# Sequential edits to a 73-residue minibinder against flagellar protein FliS

The target was the flagellar protein FliS from Chloroflexota.

Target sequence: MSNLLATQTYRANQVNGASPLDLLLMTYDAALIGCGQNNLSRTINALNLLRDSLDFSYDQEIALGFFRLYQYCADLARKGEFDEVATILRELRDAWAQVKEQYNPAQSLNNIAPSASPQQTPILAQLITAV

Starting binder sequence: MLEKLLEQALNLAKVFLKIMERVEKKTGKKYFGKDFYKDFKKHFHHHHFSSLSDDMEEILAAFIAFLLKLLNN

Here is the predicted structure of the unmutated complex.
């Protein structure tokens, strides 16, 4: 059971109904907590989750950019430069949080077509379809 | 509403690019090749936000697709 953390993450995602953006922000926050504690293992584990979540099938160059940034952050953490890692991750975390704040499915103004609402399709997939 | 979501997705792209350029300036290392920056800026600056065109929709779709894949795990 050496990978129980990854298994528990999948179960929590399925059971609690947490939004995908919530899980992403939680992962950034876990890395930031690791940085604040100067905890290399915690910081690296969170960075690896971010890296391993990347999908290269849609836009390879953007995914590679994030991949290399997360590796750069891991290199900084191994050198003990946790403050710089935190600065980078906080900037990204705040940008993702602004995306989450603007995407509010309150009312029908979120551009969900009434006739095109699949049962459990993530809201972000509906935005891709609407674009 | 869609315009505000597009603005935040584009802001995310700008933040990411700024960080990448700052990292390369600080390290003197090429973490990203010239072709990466040229192609990334072509998606972003060629489409310039001066019109609500298919190009802004492509940028948003790219970041939403990237978001969805991050969130599948």
């Amino acid at each position: 059971m050496s990978n129980l953390l990854a298994t528990q993450t999948y179960r929590a995602n399925q059971v609690n109904g947490a939004s995908p953006l919530d899980l992403l922000l939680m992962t950034y926050d876990a890395a930031l907590i690791g940085c604040g504690q100067n905890n290399l293992s915690r910081t690296i584990n969170a960075l690896n989750l971010l890296r391993d979540s990347l999908d290269f099938s849609y836009d390879q160059e953007i995914a590679l950019g994030f991949f290399r940034l997360y590796q750069y952050c891991a290199d900084l953490a191994r050198k003990g430069e946790f403050d710089e890692v935190a600065t980078i991750l906080r900037e990204l975390r705040d940008a993702w949080a602004q995306v989450k704040e603007q995407y509010n499915p309150a009312q029908s103004l979120n551009n969900i077509a009434p006739s095109a609402s699949p049962q459990q399709t993530p809201i972000l997939a509906q935005l891709i379809t609407a674009v | 509403m869609l315009e505000k979501l597009l603005e935040q997705a584009l802001n995310l792209a700008k933040v990411f690019l700024k960080i990448m350029e700052r990292v390369e300036k600080k390290t003197g290392k090429k973490y990203f090749g010239k072709d990466f920056y040229k192609d990334f800026k072509k998606h972003f600056h060629h489409h310039h936000f001066s019109s609500l065109s298919d190009d802004m929709e492509e940028i948003l779709a790219a970041f939403i697709a990237f978001l969805l894949k991050l969130l599948n795990n």

All structures and all changes in binding reported here were computed by a model; none was measured in an experiment.

## 1. Q8L, K69S and L71I

Step 1 made the edits Q8L, K69S and L71I in the starting design, the first incumbent. Together they were expected to leave binding about unchanged, so the incumbent stayed. On helix 1, L8 kept Q8's contacts with the target's Q98, V99 and Q102. On helix 3, S69 gave up K69's salt bridge with the target's D55 and rested on Y58 instead, while residue 71 moved from the target's L21 to Y103. The even result may reflect small losses and gains cancelling, since the apolar part of a glutamine or a leucine can cover the same surface.

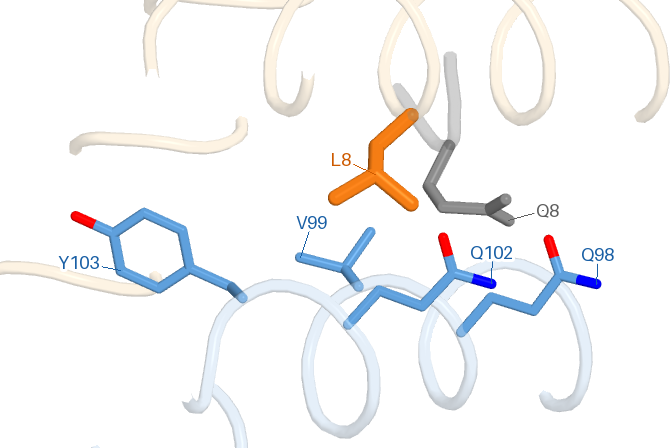
Close-up of Q8L, with the old side chain in gray, the new one in orange and the target's Q98, V99, Q102 and Y103 in blue. Each close-up shows one of several predicted models, with close polar atoms joined by dashes; some don't hold up in repeat predictions, and the text doesn't count them.

## 2. K18R and A65N

Step 2 combined the edits K18R, on helix 1, and A65N, on helix 3. No real change in binding was expected, and neither edit was kept. K18 had only grazed the target's E91, and R18 held no lasting contact. A65 had sat against the target's Y58, a contact that N65 lost. Both positions probably lay at the margin of the interface, where swapping one positive charge for another, or losing a small methyl group, cost little.

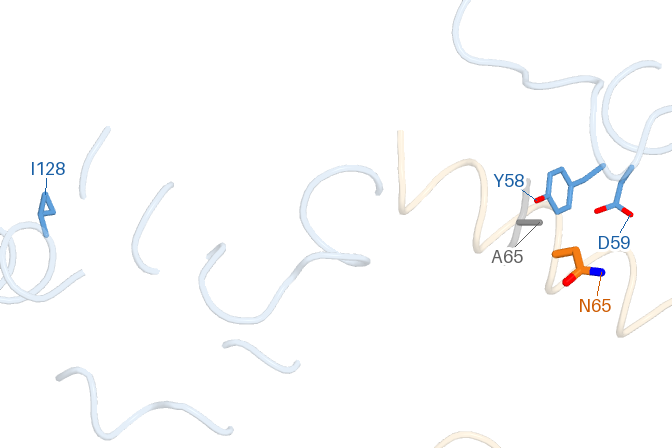
Close-up of A65N beside the target's Y58, D59 and I128.

## 3. L5R and F16Y

Step 3 made two helix 1 edits, L5R and F16Y. They were expected to hurt binding plainly, and the incumbent stayed. Before the change, L5 lay against the target's Y103, and F16 against G65, F66 and L69. The edited complex was not modelled reliably enough for its new contacts to be read. A likely reason is added polarity, a full charge at 5 and a hydroxyl at 16, where the side chains had met mostly apolar or aromatic surface. The step could not divide the blame between them.

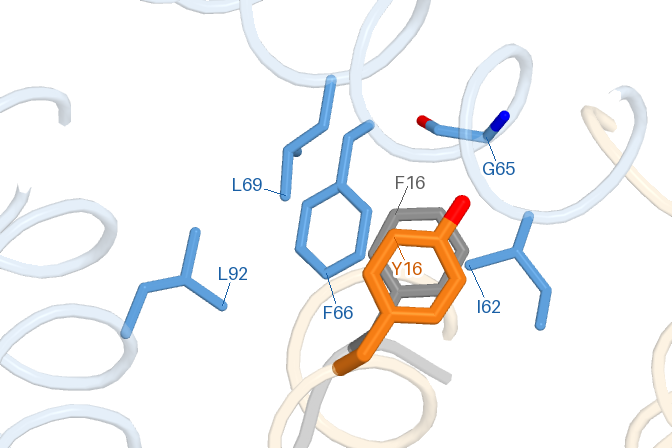
Close-up of F16Y, with the target's I62, G65, F66, L69 and L92.

## 4. Y31L, L60M and L67F

Step 4 brought in Y31L, in the loop after helix 1, with L60M and L67F on helix 3. Binding was expected to stay level, so the incumbent was retained. The backbone of residue 31 kept its hydrogen bond to the target's R68, and L31 also touched R68 with its side chain. Residue 60 had no lasting contact in either form. F67 held the target's W96 and added F66, but the binder's own F66 and L70 both lost W96. The larger ring at 67 may simply have taken space its neighbors had used.

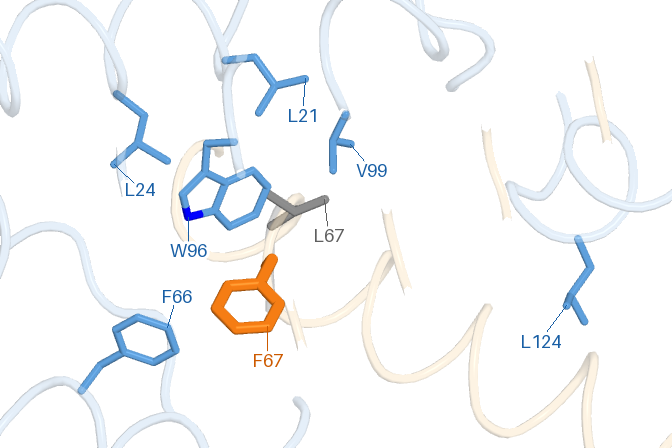
Close-up of L67F, with the target's L21, L24, F66, W96, V99 and L124.

## 5. L67M and K69S

Step 5 paired two helix 3 edits, L67M and K69S. The pair was expected to make little difference, and the incumbent remained in place. M67 kept L67's contact with the target's W96 and reached V99 as well. S69 still touched D55 but could no longer form the salt bridge that K69 had made there. The balance suggests that this single charge pair, at least in this design, was not essential.

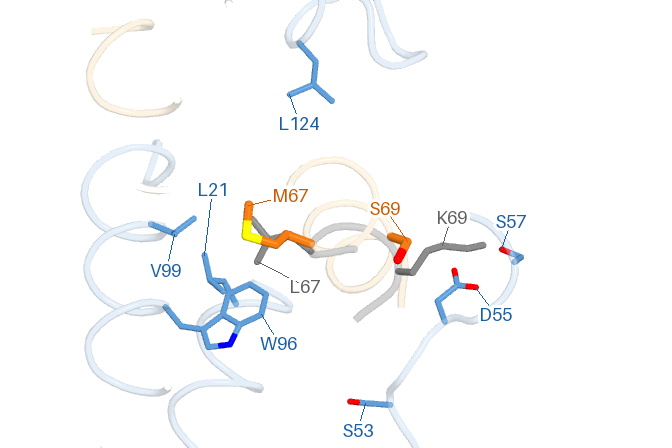
Close-up of L67M and K69S, with the target's L21, S53, D55, S57, W96, V99 and L124.

## 6. L71F and N73Y

Step 6 tested L71F, near the end of helix 3, and N73Y, at the chain's last residue. Again the expected effect on binding was negligible, and the design was not adopted. L71 had touched only the target's L21, whereas F71 covered P20, L21, L24 and W96. Residue 73 had no lasting contact before or after. The wider contact at 71 would suggest a gain, so the contacts do not explain the flat result.

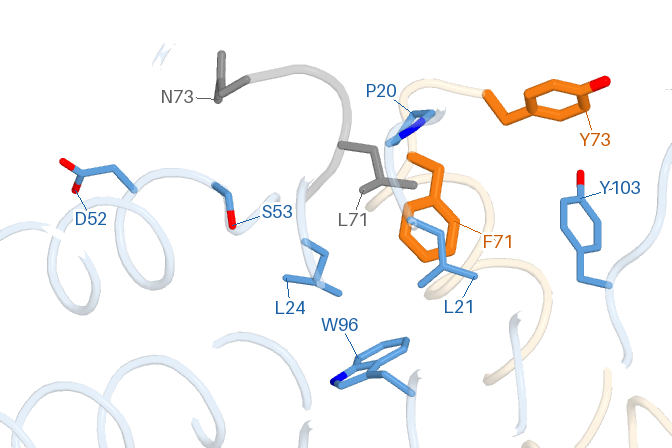
Close-up of L71F and N73Y, with the target's P20, L21, L24, D52, S53, W96 and Y103.

## 7. L17F and L67M

Step 7 joined L17F, on helix 1, to L67M, on helix 3. This pair was expected to help binding greatly, and both edits were carried forward in a new incumbent. L17 had made no lasting contact; F17 reached the target's I62. M67 again touched W96 and V99. The binder shifted on the target, and L70 gained both side-chain contact and a backbone-to-backbone hydrogen bond with L21. Since L67M had brought no gain beside K69S, the larger aromatic at 17 is the likelier source, though no variant isolated it.

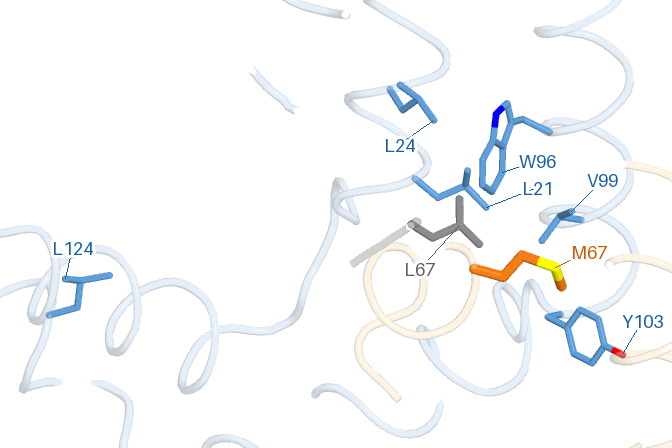
Close-up of L67M, with the target's L21, L24, W96, V99, Y103 and L124.

## 8. L2S, H43A and A62S

Step 8 applied L2S near the start of the chain, H43A on helix 2 and A62S on helix 3. Binding was expected to improve clearly, and all three edits joined the incumbent. Residues 2 and 43 had no lasting target contact in either form, and S62 only grazed the target's D59 and I62, where A62 had rested on D59. With a shift in position, K4 and L5 gained contact with Q102 and Q8 regained V99, while F17 lost I62 and F32 lost G65. These mixed changes do not clearly account for the gain.

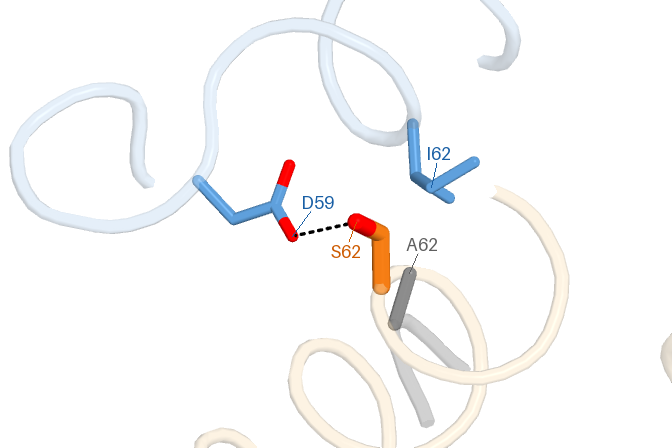
Close-up of A62S near the target's D59 and I62, with the old binder laid onto the new pose.

## 9. K4I, V23I and F32S

Step 9 made K4I and V23I on helix 1 and F32S in the loop that follows. The set was expected to hurt binding badly, and the incumbent stood. I4 kept the target's Q102 and added Y103, and I23 stayed on Y72 just as V23 had. F32 had lain against E61; S32 instead formed a hydrogen bond with R68. The loss of a large aromatic side chain at 32 is a plausible cause, because the other two positions kept their contacts, but the edits were not separated.

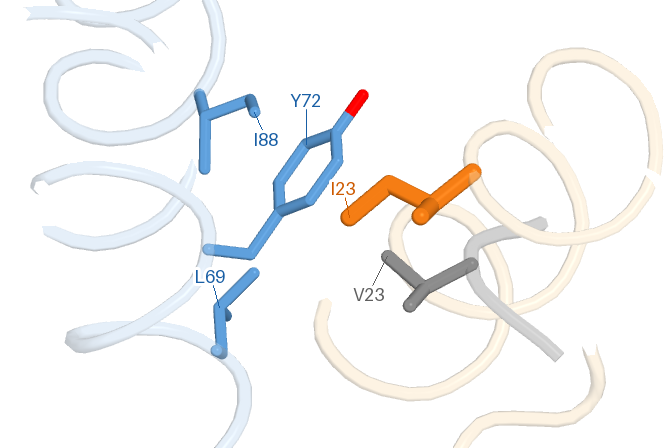
Close-up of V23I, with the target's L69, Y72 and I88.

## 10. L10A, F16W and Y31L

Step 10 changed L10A and F16W on helix 1 and Y31L in the adjoining loop. A large loss of binding was expected, and none of the three was retained. A10 lost L10's contact with the target's L127. W16 held G65, F66 and L92 and gained I62, but let go of L69. L31 kept R68 through a backbone hydrogen bond. Alanine's smaller apolar surface at 10 may have contributed, as may the bulkier ring at 16; the step does not tell them apart.

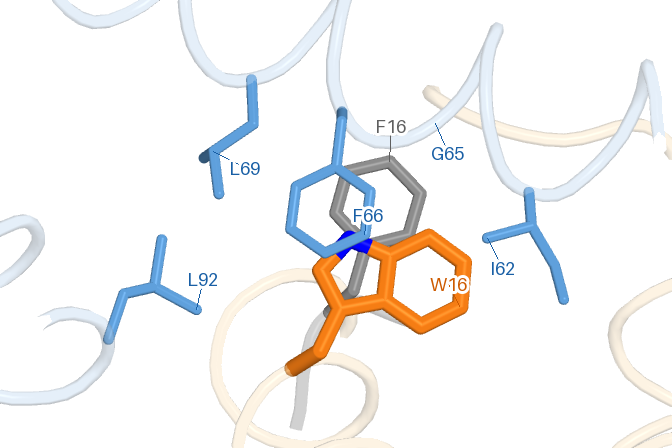
Close-up of F16W, with the target's I62, G65, F66, L69 and L92.

## 11. M20I and G33P

Step 11 put M20I on helix 1 together with G33P in the following loop. The combination was expected to be strongly harmful, and the incumbent was unchanged. I20 kept M20's contact with the target's L69, and P33 only grazed E61, where G33 had touched nothing. Elsewhere F32 regained G65, but L70 lost L21. Contacts this similar do not explain so large a predicted loss.

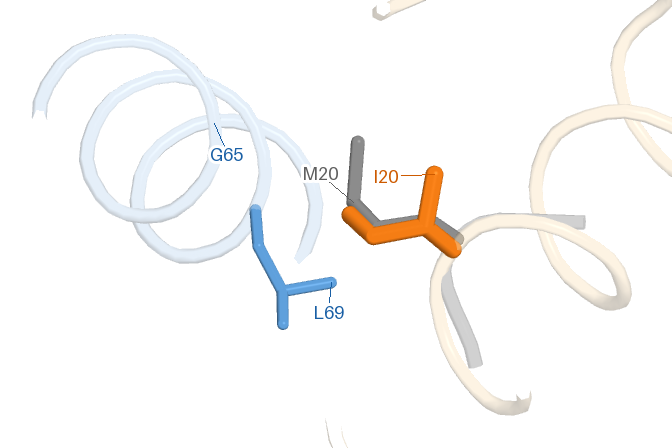
Close-up of M20I, with the target's G65 and L69.

## 12. I19K and L52V

Step 12 introduced I19K on helix 1 and L52V in the loop before helix 3. Binding was expected to suffer heavily, and the incumbent stayed. I19 had been set among the target's L69, I88 and L92; K19 had no lasting contact, and the binder settled in a different pose. Residue 52 touched nothing before or after. A charged lysine is a poor match for three apolar side chains, which probably explains much of the loss.

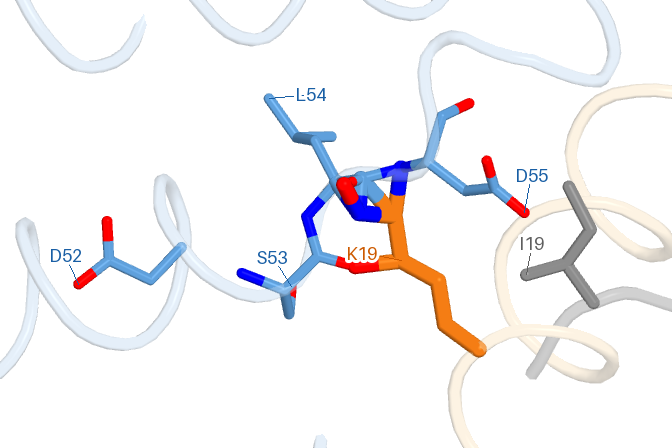
Close-up of I19K, with the target's D52, S53, L54 and D55 and the old binder laid onto the new pose.

## 13. M20D and S62D

Step 13 placed an acidic residue at two positions, M20D on helix 1 and S62D on helix 3. The pair was expected to weaken binding severely, and neither edit was taken up. M20 had lain on the target's L69, and S62 had grazed D59 and I62; both aspartates lost these contacts, and the pose changed. Negative charge beside an apolar leucine at one site and an acidic D59 at the other would be unfavorable, though the two effects could not be separated.

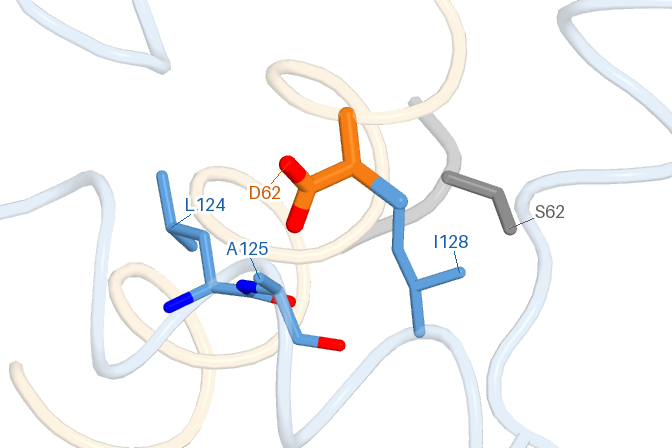
Close-up of S62D, with the target's L124, A125 and I128 and the old binder laid onto the new pose.

## 14. I64T and F66W

Step 14 altered two helix 3 positions, I64T and F66W. It was expected to do great harm to binding, and the incumbent held. W66 kept every contact of F66, with the target's L54, I62, A63, F66 and W96, and its side chain added a hydrogen bond to the backbone of D55. T64 moved from I123 to L127. Threonine's greater polarity in an apolar setting may have mattered, but the contacts alone do not account for the size of the loss.

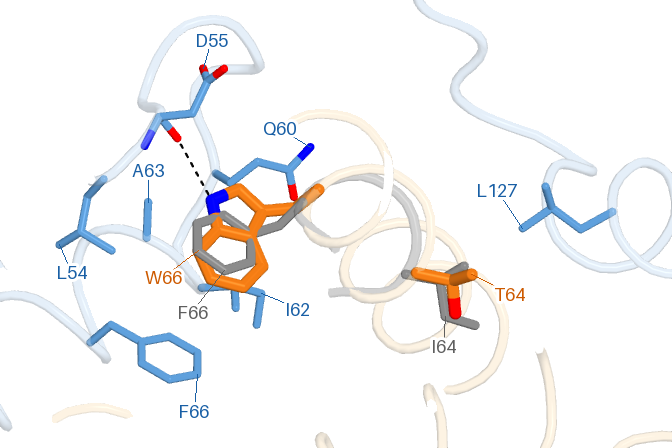
Close-up of F66W and I64T, with the target's L54, D55, Q60, I62, A63, F66 and L127.

## 15. G33P and L70V

Step 15 returned to G33P, now beside L70V on helix 3. Here binding was expected to improve clearly, and both edits were carried forward. V70 kept the target's W96 but lost L21, and P33 made no lasting contact. The gains lay nearby: F32 reached I62, A61 reached I123, and S62 formed a hydrogen bond with Q120. Proline's restricted backbone may have steadied the loop around F32. The result also casts more suspicion on M20I for the loss in step 11, without proving it.

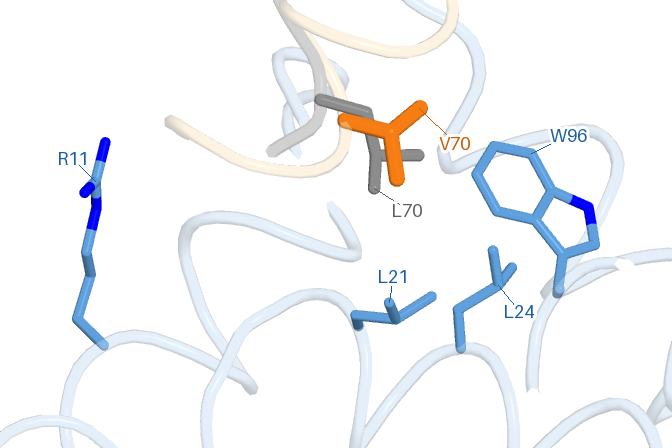
Close-up of L70V, with the target's R11, L21, L24 and W96.

## 16. F32V and K69S

Step 16 paired F32V, in the loop, with K69S, on helix 3. The two were expected to damage binding heavily, and the incumbent remained. F32 had rested on the target's E61 and I62; V32 touched neither. S69 stayed near D55 and Y58 but lost K69's salt bridge with D55. The binder shifted, and L5 lost Q102 and Y103. As K69S had been neutral in two earlier sets, the smaller, non-aromatic side chain at 32 is the likelier cause, though the incumbent had changed since then.

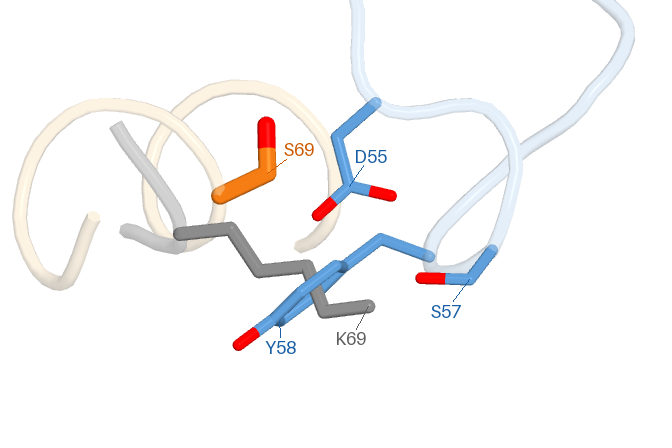
Close-up of K69S, with the target's D55, S57 and Y58.

## 17. N11Q, F17V and N73R

Step 17 combined N11Q and F17V on helix 1 with N73R at the end of the chain. Binding was expected to drop sharply, and no edit was kept. N11 had grazed the target's A95 and F17 had grazed I62; both touches disappeared. R73 gained firmer contact with P20. Farther away, M1 and L6 lost Q126. The loss of aromatic bulk at 17 fits the result, but the three edits were not tested apart.

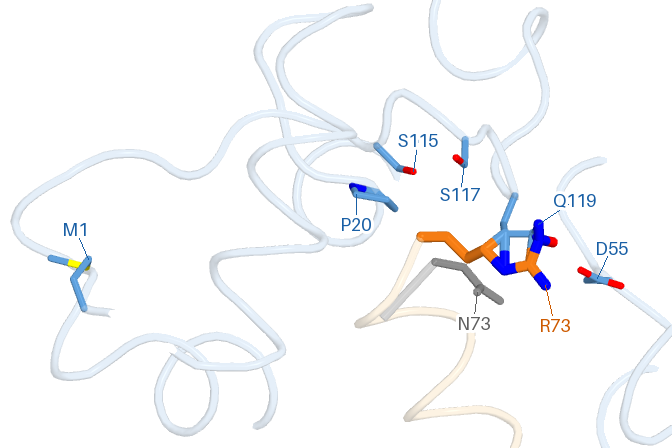
Close-up of N73R, with the target's M1, P20, D55, S115, S117 and Q119.

## 18. M20L, R22M and F63I

Step 18 changed M20L and R22M on helix 1 and F63I on helix 3. The set was expected to hurt binding badly, and the incumbent stood. L20 only grazed the target's G65 and lost L69. M22 rested on I88 but no longer approached E91, and I63 kept I62 while losing F66. Methionine's longer, more flexible side chain may suit the surface at 20 better than a branched one, but the share of each edit is unknown.

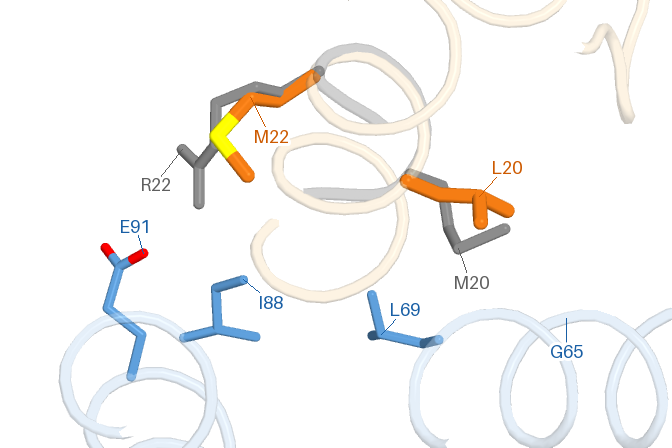
Close-up of R22M and M20L, with the target's G65, L69, I88 and E91.

## The final design

The last incumbent was the best design overall, and it was expected to bind far better than the start. It carried L2S, L17F, G33P, H43A, A62S, L67M and L70V.

Final binder sequence: MSEKLLEQALNLAKVFFKIMERVEKKTGKKYFPKDFYKDFKKAFHHHHFSSLSDDMEEILASFIAFMLKVLNN

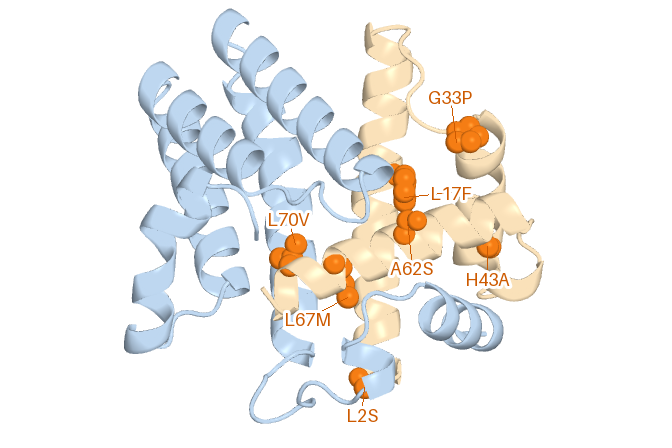
The whole final complex, with the target in pale blue, the binder in pale orange and the side chains that differ from the start as orange spheres.

## What this target wants from a binder

The predictions favored an apolar face on helix 1. L12, V15, F16, I19 and M20 met the target's G65, F66, L69, I88, L92, A95 and W96, and V23 met Y72. Phenylalanine looked best at 16, since sets containing tyrosine or tryptophan there both fared worse. Methionine looked best at 20, where isoleucine, leucine and aspartate each appeared in a harmful set. Lysine at 19 is best avoided.

Aromatic bulk was also favored at 17 and 32. Phenylalanine arrived at 17 with a large predicted gain, and valine there came with a large loss; at 32, serine and valine both came with large losses. Proline at 33 was acceptable in the final setting.

On helix 3, F63, I64 and F66 supplied apolar or aromatic contact with the target's I62, F66, W96 and I123, and the sets that changed them fared badly. Positions 67, 70 and 71 were more forgiving of apolar swaps. Serine suited 62, while aspartate there was part of a failed set. K69's salt bridge with D55 seemed dispensable early on, but its value in the final design remains unsettled.

The main thing to avoid was charge within the apolar patches. Because every step combined edits, these remain preferences of the model, not proven rules for single residues.